Side-chain edits in a nanobody directed at a Sphingomonas DNA-binding protein

The target, a DNA-binding protein from an unclassified Sphingomonas (possibly one domain of it): MVSNASPADLLYGLAAIGDHLGLTARQVENLASKGELPTLKLASTVCARRSTIAKHFAAAERAAMTKREGR

The starting nanobody: QVQLVESGGGLVQAGGSLRLSCAASGRTISEYPMAWFRQAPGKEREFVAAVSILGITNYADSVKGRFTISRDNAKNTVFLQMNSLKPEDTAVYYCAALLGFRGSYSESNVAYWGQGTQVTVSS

Co-folded model of the target and the binder:
Amino acid sequence: MVSNASPADLLYGLAAIGDHLGLTARQVENLASKGELPTLKLASTVCARRSTIAKHFAAAERAAMTKREGR
Amino acid sequence: QVQLVESGGGLVQAGGSLRLSCAASGRTISEYPMAWFRQAPGKEREFVAAVSILGITNYADSVKGRFTISRDNAKNTVFLQMNSLKPEDTAVYYCAALLGFRGSYSESNVAYWGQGTQVTVSS
């Protein structure tokens, strides 16, 4: 039972993640293997949370817009 | 819980344009694919356009080339730019948060609905 989260927050498996993003399961697998998606494993199944994915892309957009140079 | 409120509807002459907005509260729309549906008088509600959280879009054939869906996650808002409007576009337009982007655009794939905004296109 999800703890007060929407029943759709956990995306269980590559196909569910792909459905969420508009990508194929193979495309999701490729991105996850490159560390481009915030995924986790439950046993051998690749999963992700909608909320974590949203935060990930919001952070990437913020970083790109500031156009920081150097350290 | 997401609340969705549409605005920007109204009366417009054929060939004209309107821009609909859908403001969300409660939860961020960045967690969901977002869509617009419409319901004309005496008809079932039908899919119009969808946008994934990555910005990938899909359109009903009847609106391709005329309508553009977009999202602004920072403002928690979804837009539908409607150009070259026809009387056949007359309907109540509903904003929706989807459970998935690649599935059928049936009502069973909708997590949250807006209340709708009326668009009327006169000939």
């Amino acid at each position: 039972m999800v703890s007060n989260a929407s029943p759709a927050d956990l995306l269980y498996g590559l196909a569910a993640i792909g459905d969420h993003l508009g990508l194929t399961a193979r495309q999701v697998e490729n991105l996850a293997s490159k560390g481009e998606l915030p995924t986790l494993k439950l046993a051998s199944t690749v999963c992700a949370r909608r909320s974590t994915i949203a935060k990930h892309f919001a952070a990437a957009e913020r970083a790109a817009m500031t156009k920081r140079e150097g350290r | 819980q997401v609340q969705l409120v549409e605005s920007g509807g109204g009366l417009v002459q054929a060939g004209g344009s309107l821009r609909l907005s859908c403001a969300a509260s409660g939860r961020t729309i960045s967690e969901y694919p977002m869509a617009w549906f419409r319901q004309a008088p005496g008809k079932e509600r039908e899919f119009v356009a969808a946008v994934s959280i990555l910005g990938i879009t899909n359109y009903a054939d009847s609106v391709k080339g005329r309508f553009t869906i977009s999202r602004d996650n920072a403002k928690n808002t979804v837009f539908l730019q409607m150009n070259s409007l026809k009387p056949e576009d007359t309907a109540v337009y509903y904003c929706a948060a989807l459970l998935g982007f690649r599935g059928s655009y049936s009502e069973s794939n909708v997590a949250y609905w807006g209340q709708g905004t009326q668009v009327t296109v006169s000939s």

The site comprises target residues G18 to L21, R50, S51, A54 and F57 in helices, and S6, P7 and G22 to T24 in loops. Numbering runs sequentially along each chain, without an antibody scheme. All structures and binding effects described here are predicted, and none is measured.

Initially, the binder's CDR1 rests E31 against target R50 and S51. In CDR2, S52 hydrogen-bonds to the target L21 backbone, while I53, L54 and I56 cover target H20 to L23 and F57. CDR3 makes backbone hydrogen bonds from L99 to target R50 and from F101, R102 and G103 to target D19. Edits always refer to the binder and are made on the best design so far.

With L54E+R102I, predicted binding is reduced. L54 lay against the target's hydrophobic L21, L23 and F57, and R102 touched target D19 and G22 and hydrogen-bonded to the L23 backbone. The variant cannot be placed with confidence. Burying a carboxylate and removing a cation beside D19 could each be costly.

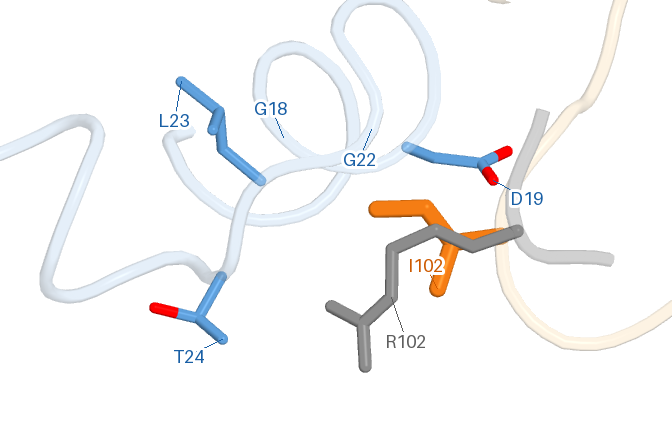
R102I laid onto the earlier design's pose near target D19, G22 and L23, with the old side chain gray, the new one orange and target residues blue. Only one of the repeated predictions is pictured each time, with dashes for its possible hydrogen bonds; the text goes by what most predictions agree on, which may be fewer bonds.

E31F+L99W comes out behind in the prediction. Aromatic rings replace both residues that meet target R50, and no reliable binding geometry emerges. Crowding is possible, though it cannot be assigned to either edit.

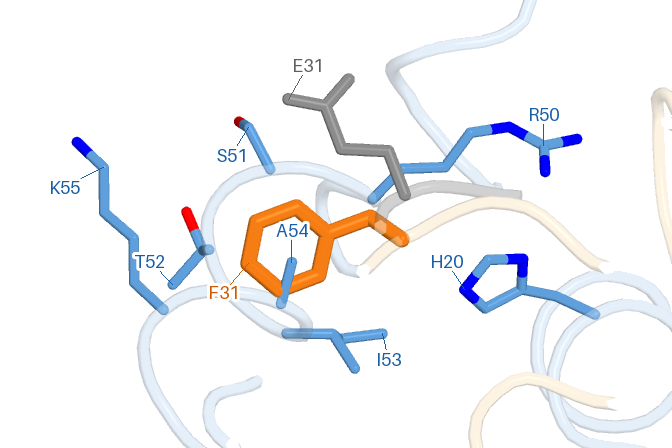
E31F laid onto the earlier design's pose, with target R50, S51 and A54.

G103K leaves predicted binding essentially unchanged and is not kept. The glycine's backbone hydrogen bond to target D19 gives way to a glancing contact, and binder R102 no longer packs on target G22. The lysine forms no salt bridge, so merely bringing positive charge near D19 appears insufficient.

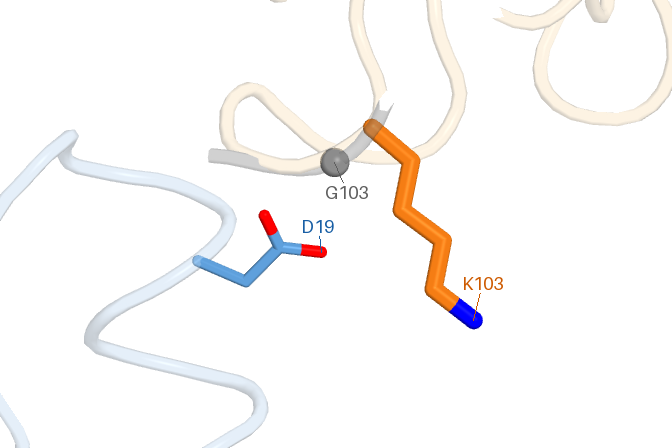
G103K beside target D19.

P33H+F101S is less likely to bind, by the model. P33 only grazed target H20 and R50, whereas F101 packed on target G22 and bonded to D19 through its backbone. The variant's placement is uncertain. Either the proline's rigidity or the phenyl ring's surface may be missed.

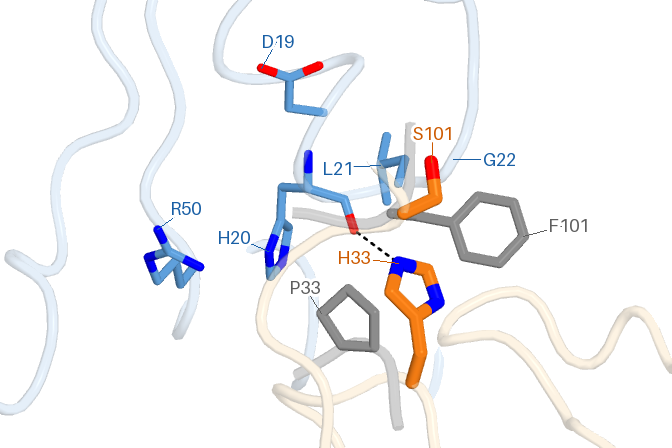
F101S and P33H with target D19, H20, G22 and R50.

The modelled interface deteriorates with E31N+R102W, which yields no dependable pose. Asparagine removes a negative charge near target D9, but tryptophan takes away the flexible, cationic side chain beside target D19 and L23, which may outweigh any relief.

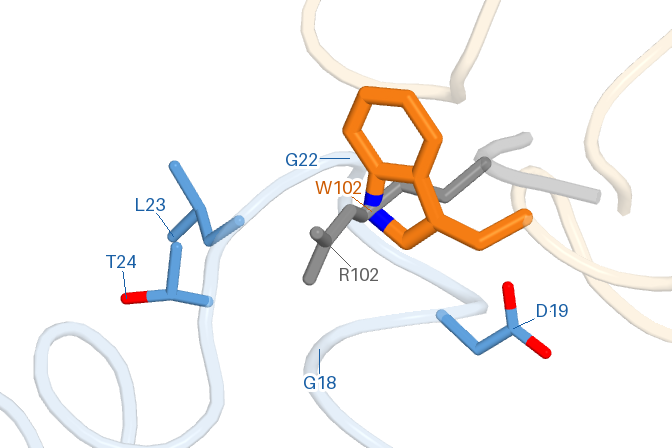
R102W with target D19, G22, L23 and T24.

E31L is expected to enhance affinity and becomes the best design so far. The glutamate sat close to the like charge of target D9. Leucine still packs on target R50 and S51 and gains a backbone hydrogen bond to R50. It probably helps by removing repulsion while offering a nonpolar surface to the arginine's aliphatic stem.

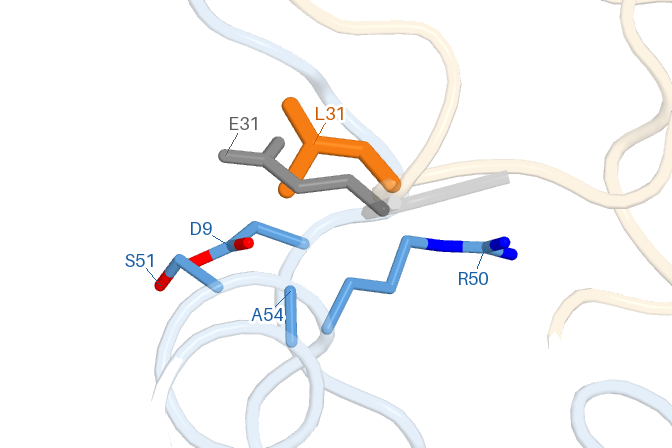
E31L among target D9, R50, S51 and A54.

F101I is expected to reduce affinity. The phenylalanine lay on target G22 with its backbone bonded to D19, and with isoleucine the model finds no convincing pose. Glycine leaves the target's main chain exposed, which may suit a flat ring better than a branched chain.

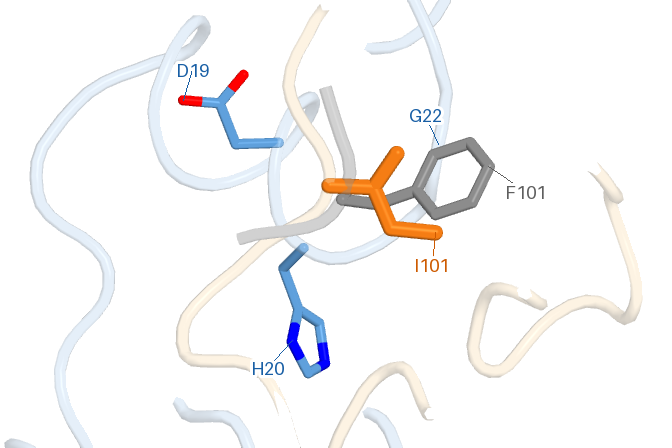
F101I with target D19, H20 and G22.

I53V+L54I comes out ahead in the prediction, and both edits are carried forward. V53 still meets target H20 and L21, and I54 still meets target L21, L23 and F57. Elsewhere, binder Y32 and Y112 gain packing on target P7. Reshaping the hydrophobic pair may let the nanobody settle differently, although the edits' separate contributions are unknown.

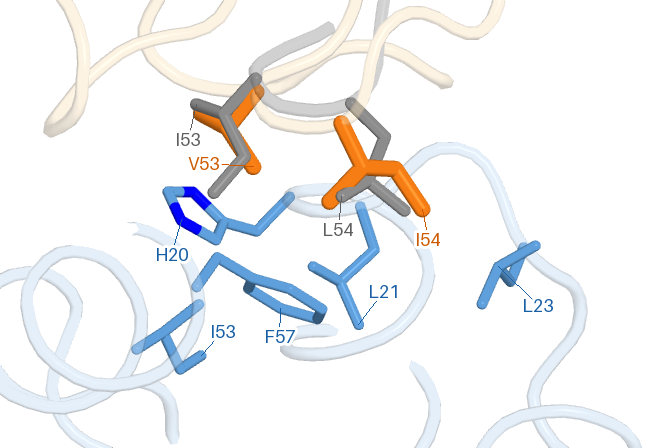
L54I and I53V against target H20, L21, L23 and F57.

With V53Q+I56G, predicted binding is sharply reduced, and the complex has no well-defined arrangement. A longer, polar amide replaces the valine on target H20 and L21, and the side chain covering target G22 disappears. Both edits plausibly erode the nonpolar face of CDR2.

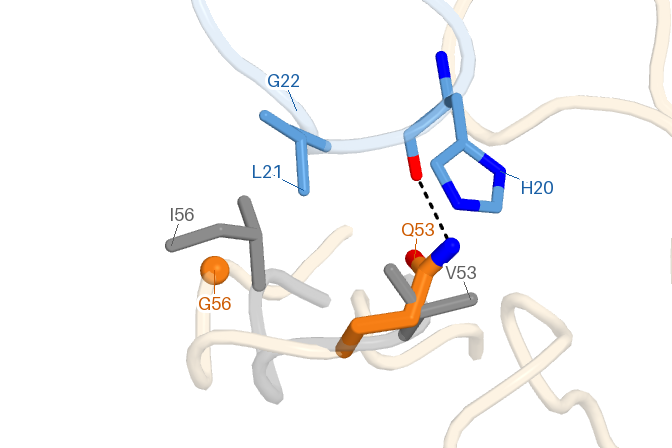
V53Q and I56G with target H20, L21 and G22.

V53H+L99Y falls far behind in the prediction. V53 packed on target H20 and L21, while L99 touched target P7 and bonded through its backbone to R50. The model cannot settle on a pose with rings at these positions, suggesting that at least one has little spare room.

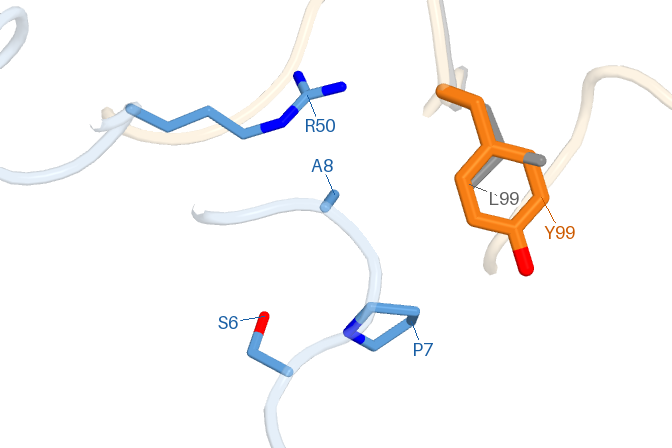
L99Y near target S6, P7 and R50.

Y112I makes binding less likely, by the model. The tyrosine packed on target P7, but isoleucine keeps no consistent contact with the target. Aromatic faces often stack well on proline, and the shorter side chain probably cannot reach it.

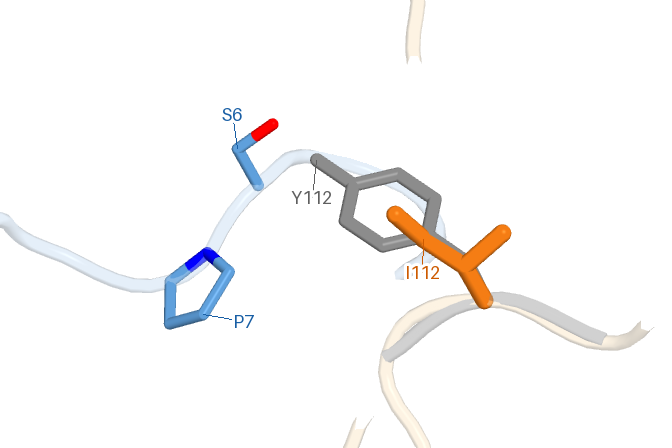
Y112I with target S6 and P7.

The modelled interface deteriorates greatly with V53F+G103R, leaving no trustworthy pose. The compact valine on target H20 and L21 becomes bulky, and the glycine bonded to target D19 becomes long and charged. Since lysine was tolerated at 103, suspicion leans toward V53F, though neither edit is isolated.

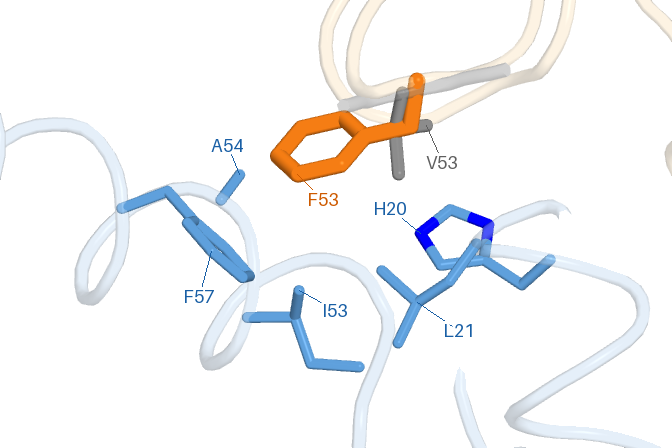
V53F with target H20, L21, A54 and F57.

Predicted binding is improved by T28P+L99I, which becomes the best design so far. Position 28 has no stable target contact before or after. I99 keeps the backbone hydrogen bond to target R50 but lacks the leucine's packing on P7. These contacts do not explain the gain, and a stiffening of either loop is only a possibility.

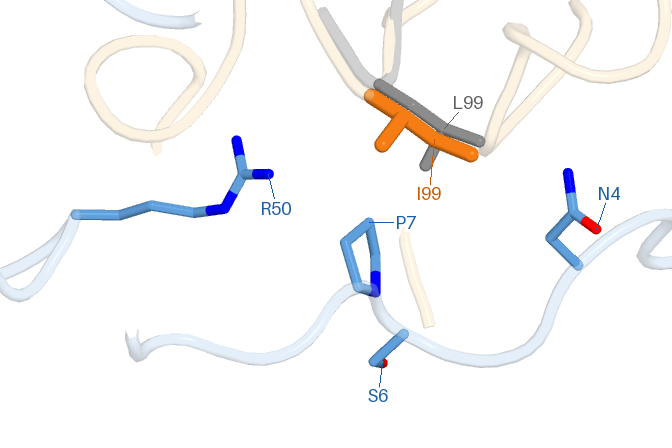
L99I near target S6, P7 and R50.

P33V is expected to reduce affinity greatly. The proline merely brushed target H20 and R50, yet the valine variant cannot be positioned reliably. So large an effect from so light a contact suggests that proline holds CDR1 in a useful shape.

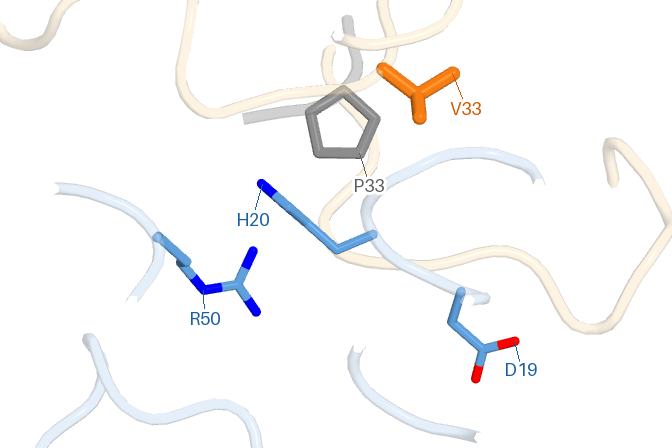
P33V with target D19, H20 and R50.

Y32E+I56G is much less likely to bind, by the model. E32 still touches target P7, as the tyrosine did, but G56 gives up the packing on target G22 and L23. Binder Y112 loses its hold on target S6 and P7, and F101 loses a hydrogen bond to target D19. New packing of binder R27 on target S6 evidently does not compensate for loosening at both ends of the site.

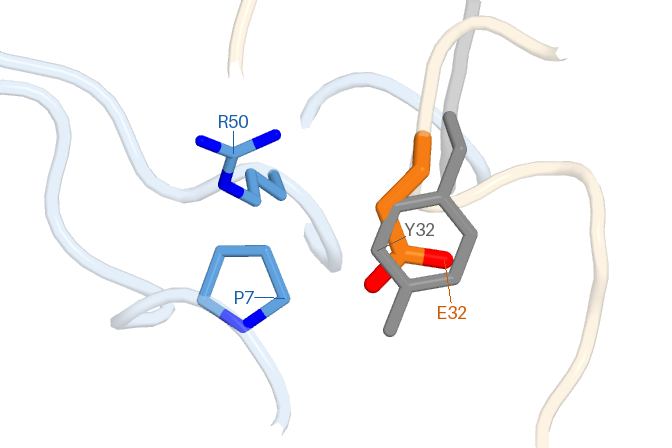
Y32E with target P7 and R50.

F101R+G103K comes out far behind in the prediction. R101 only skims target A16 and D19, without the phenylalanine's backbone bonds to D19 or packing on G22. K103 gains a backbone hydrogen bond to D19, and binder P33 and V53 gain contacts with target H20. G103K alone was neutral in an earlier design, so losing the ring is the likelier cause.

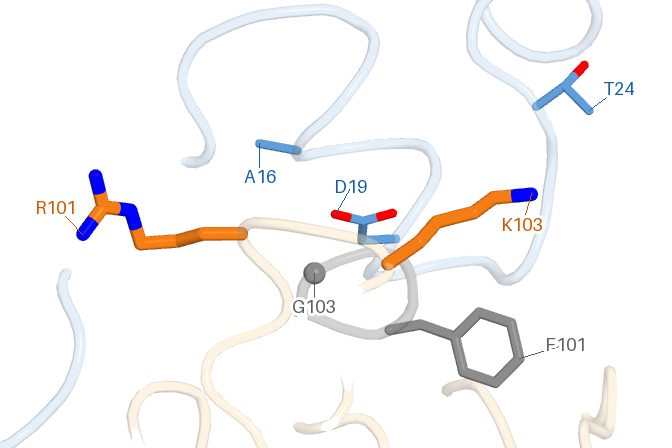
F101R and G103K with target A16, D19 and T24, the old binder laid onto the new pose.

With L98F, the modelled interface deteriorates markedly. Leucine and phenylalanine alike make only marginal contact with target R50. Binder P33 gains packing on target H20, while F101 loses a hydrogen bond to target D19. The effect is probably indirect, with the larger ring displacing neighboring loops.

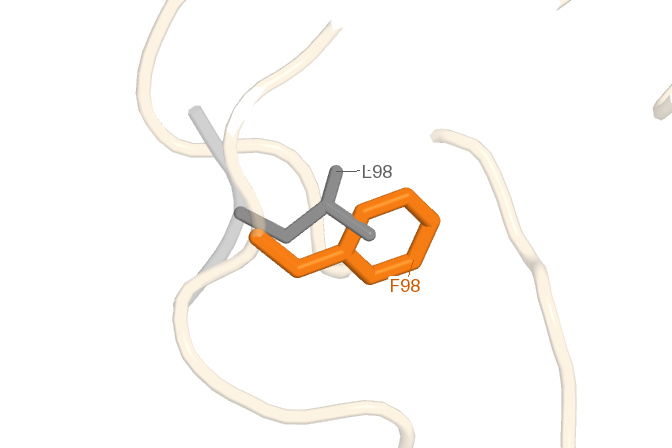
L98F, with no target residue close enough to be drawn.

G100R+Y112W is expected to enhance affinity, and both edits are kept. R100 packs on target D19, which glycine hardly reached. W112 packs on target S6 and P7, where tyrosine hydrogen-bonded to S6 and packed on P7. Binder L31 loses its backbone hydrogen bond to target R50, and F101 and R102 each give up one to D19, though both remain linked to its backbone. Broader packing and favorable charge may outweigh these losses.

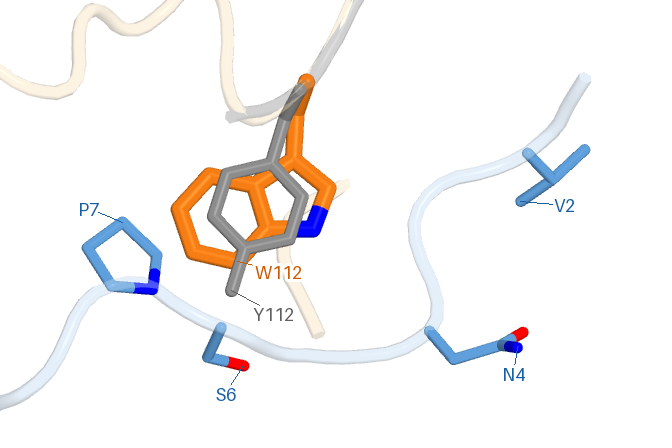
Y112W with target V2, N4, S6 and P7.

R100S reduces predicted binding and is not adopted. Serine still packs on target D19, so the contact partner does not explain the difference. Arginine's length or its positive charge near the aspartate probably contributes, even without a modelled salt bridge of its own.

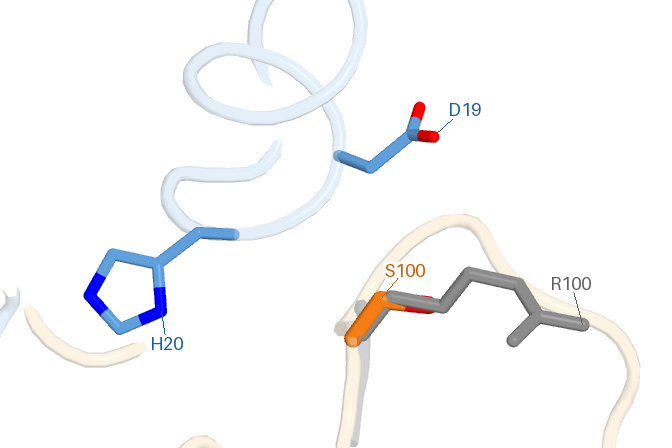
R100S with target D19 and H20.

The best design overall carries T28P+E31L+I53V+L54I+L99I+G100R+Y112W. It comes out far ahead of the start in the prediction and has a confidently modelled interface, including a salt bridge from binder R102 to target D19 and packing of binder A111 on target P7.

The final sequence: QVQLVESGGGLVQAGGSLRLSCAASGRPISLYPMAWFRQAPGKEREFVAAVSVIGITNYADSVKGRFTISRDNAKNTVFLQMNSLKPEDTAVYYCAALIRFRGSYSESNVAWWGQGTQVTVSS

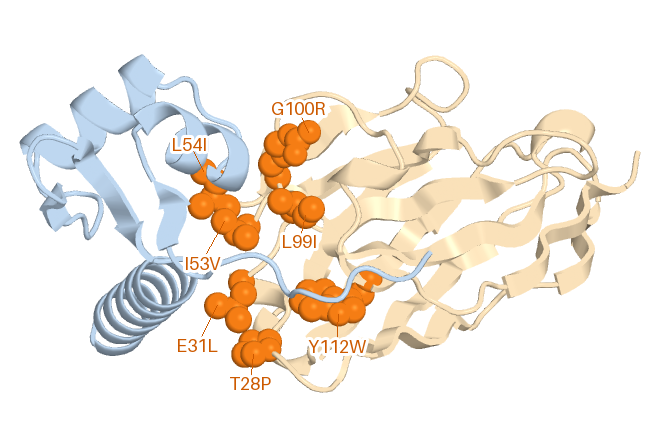
The final complex, with the target pale blue, the binder pale orange and side chains that differ from the start as orange spheres.

Against this target, the predictions favor compact aliphatic residues at binder positions 53, 54 and 56 over target H20 to L23 and F57, beside the S52 hydrogen bond to the L21 backbone. Around target D19 and G22, they favor phenylalanine at binder 101 flanked by arginines at 100 and 102. Target P7 is best met by a large aromatic at binder 112, with Y32 alongside, and target R50 by leucine at 31 and the backbone of isoleucine at 99. Binder P33 and L98 are best retained despite their slight contacts.

The predictions disfavor an acid at binder 31 near target D9, a branched aliphatic in place of the ring at 101 or 112, and extra bulk at 98. Less certainly, because these edits came only in pairs, they disfavor rings at 53 or 99, polar residues at 53 or 54, glycine at 56 and loss of the arginine at 102.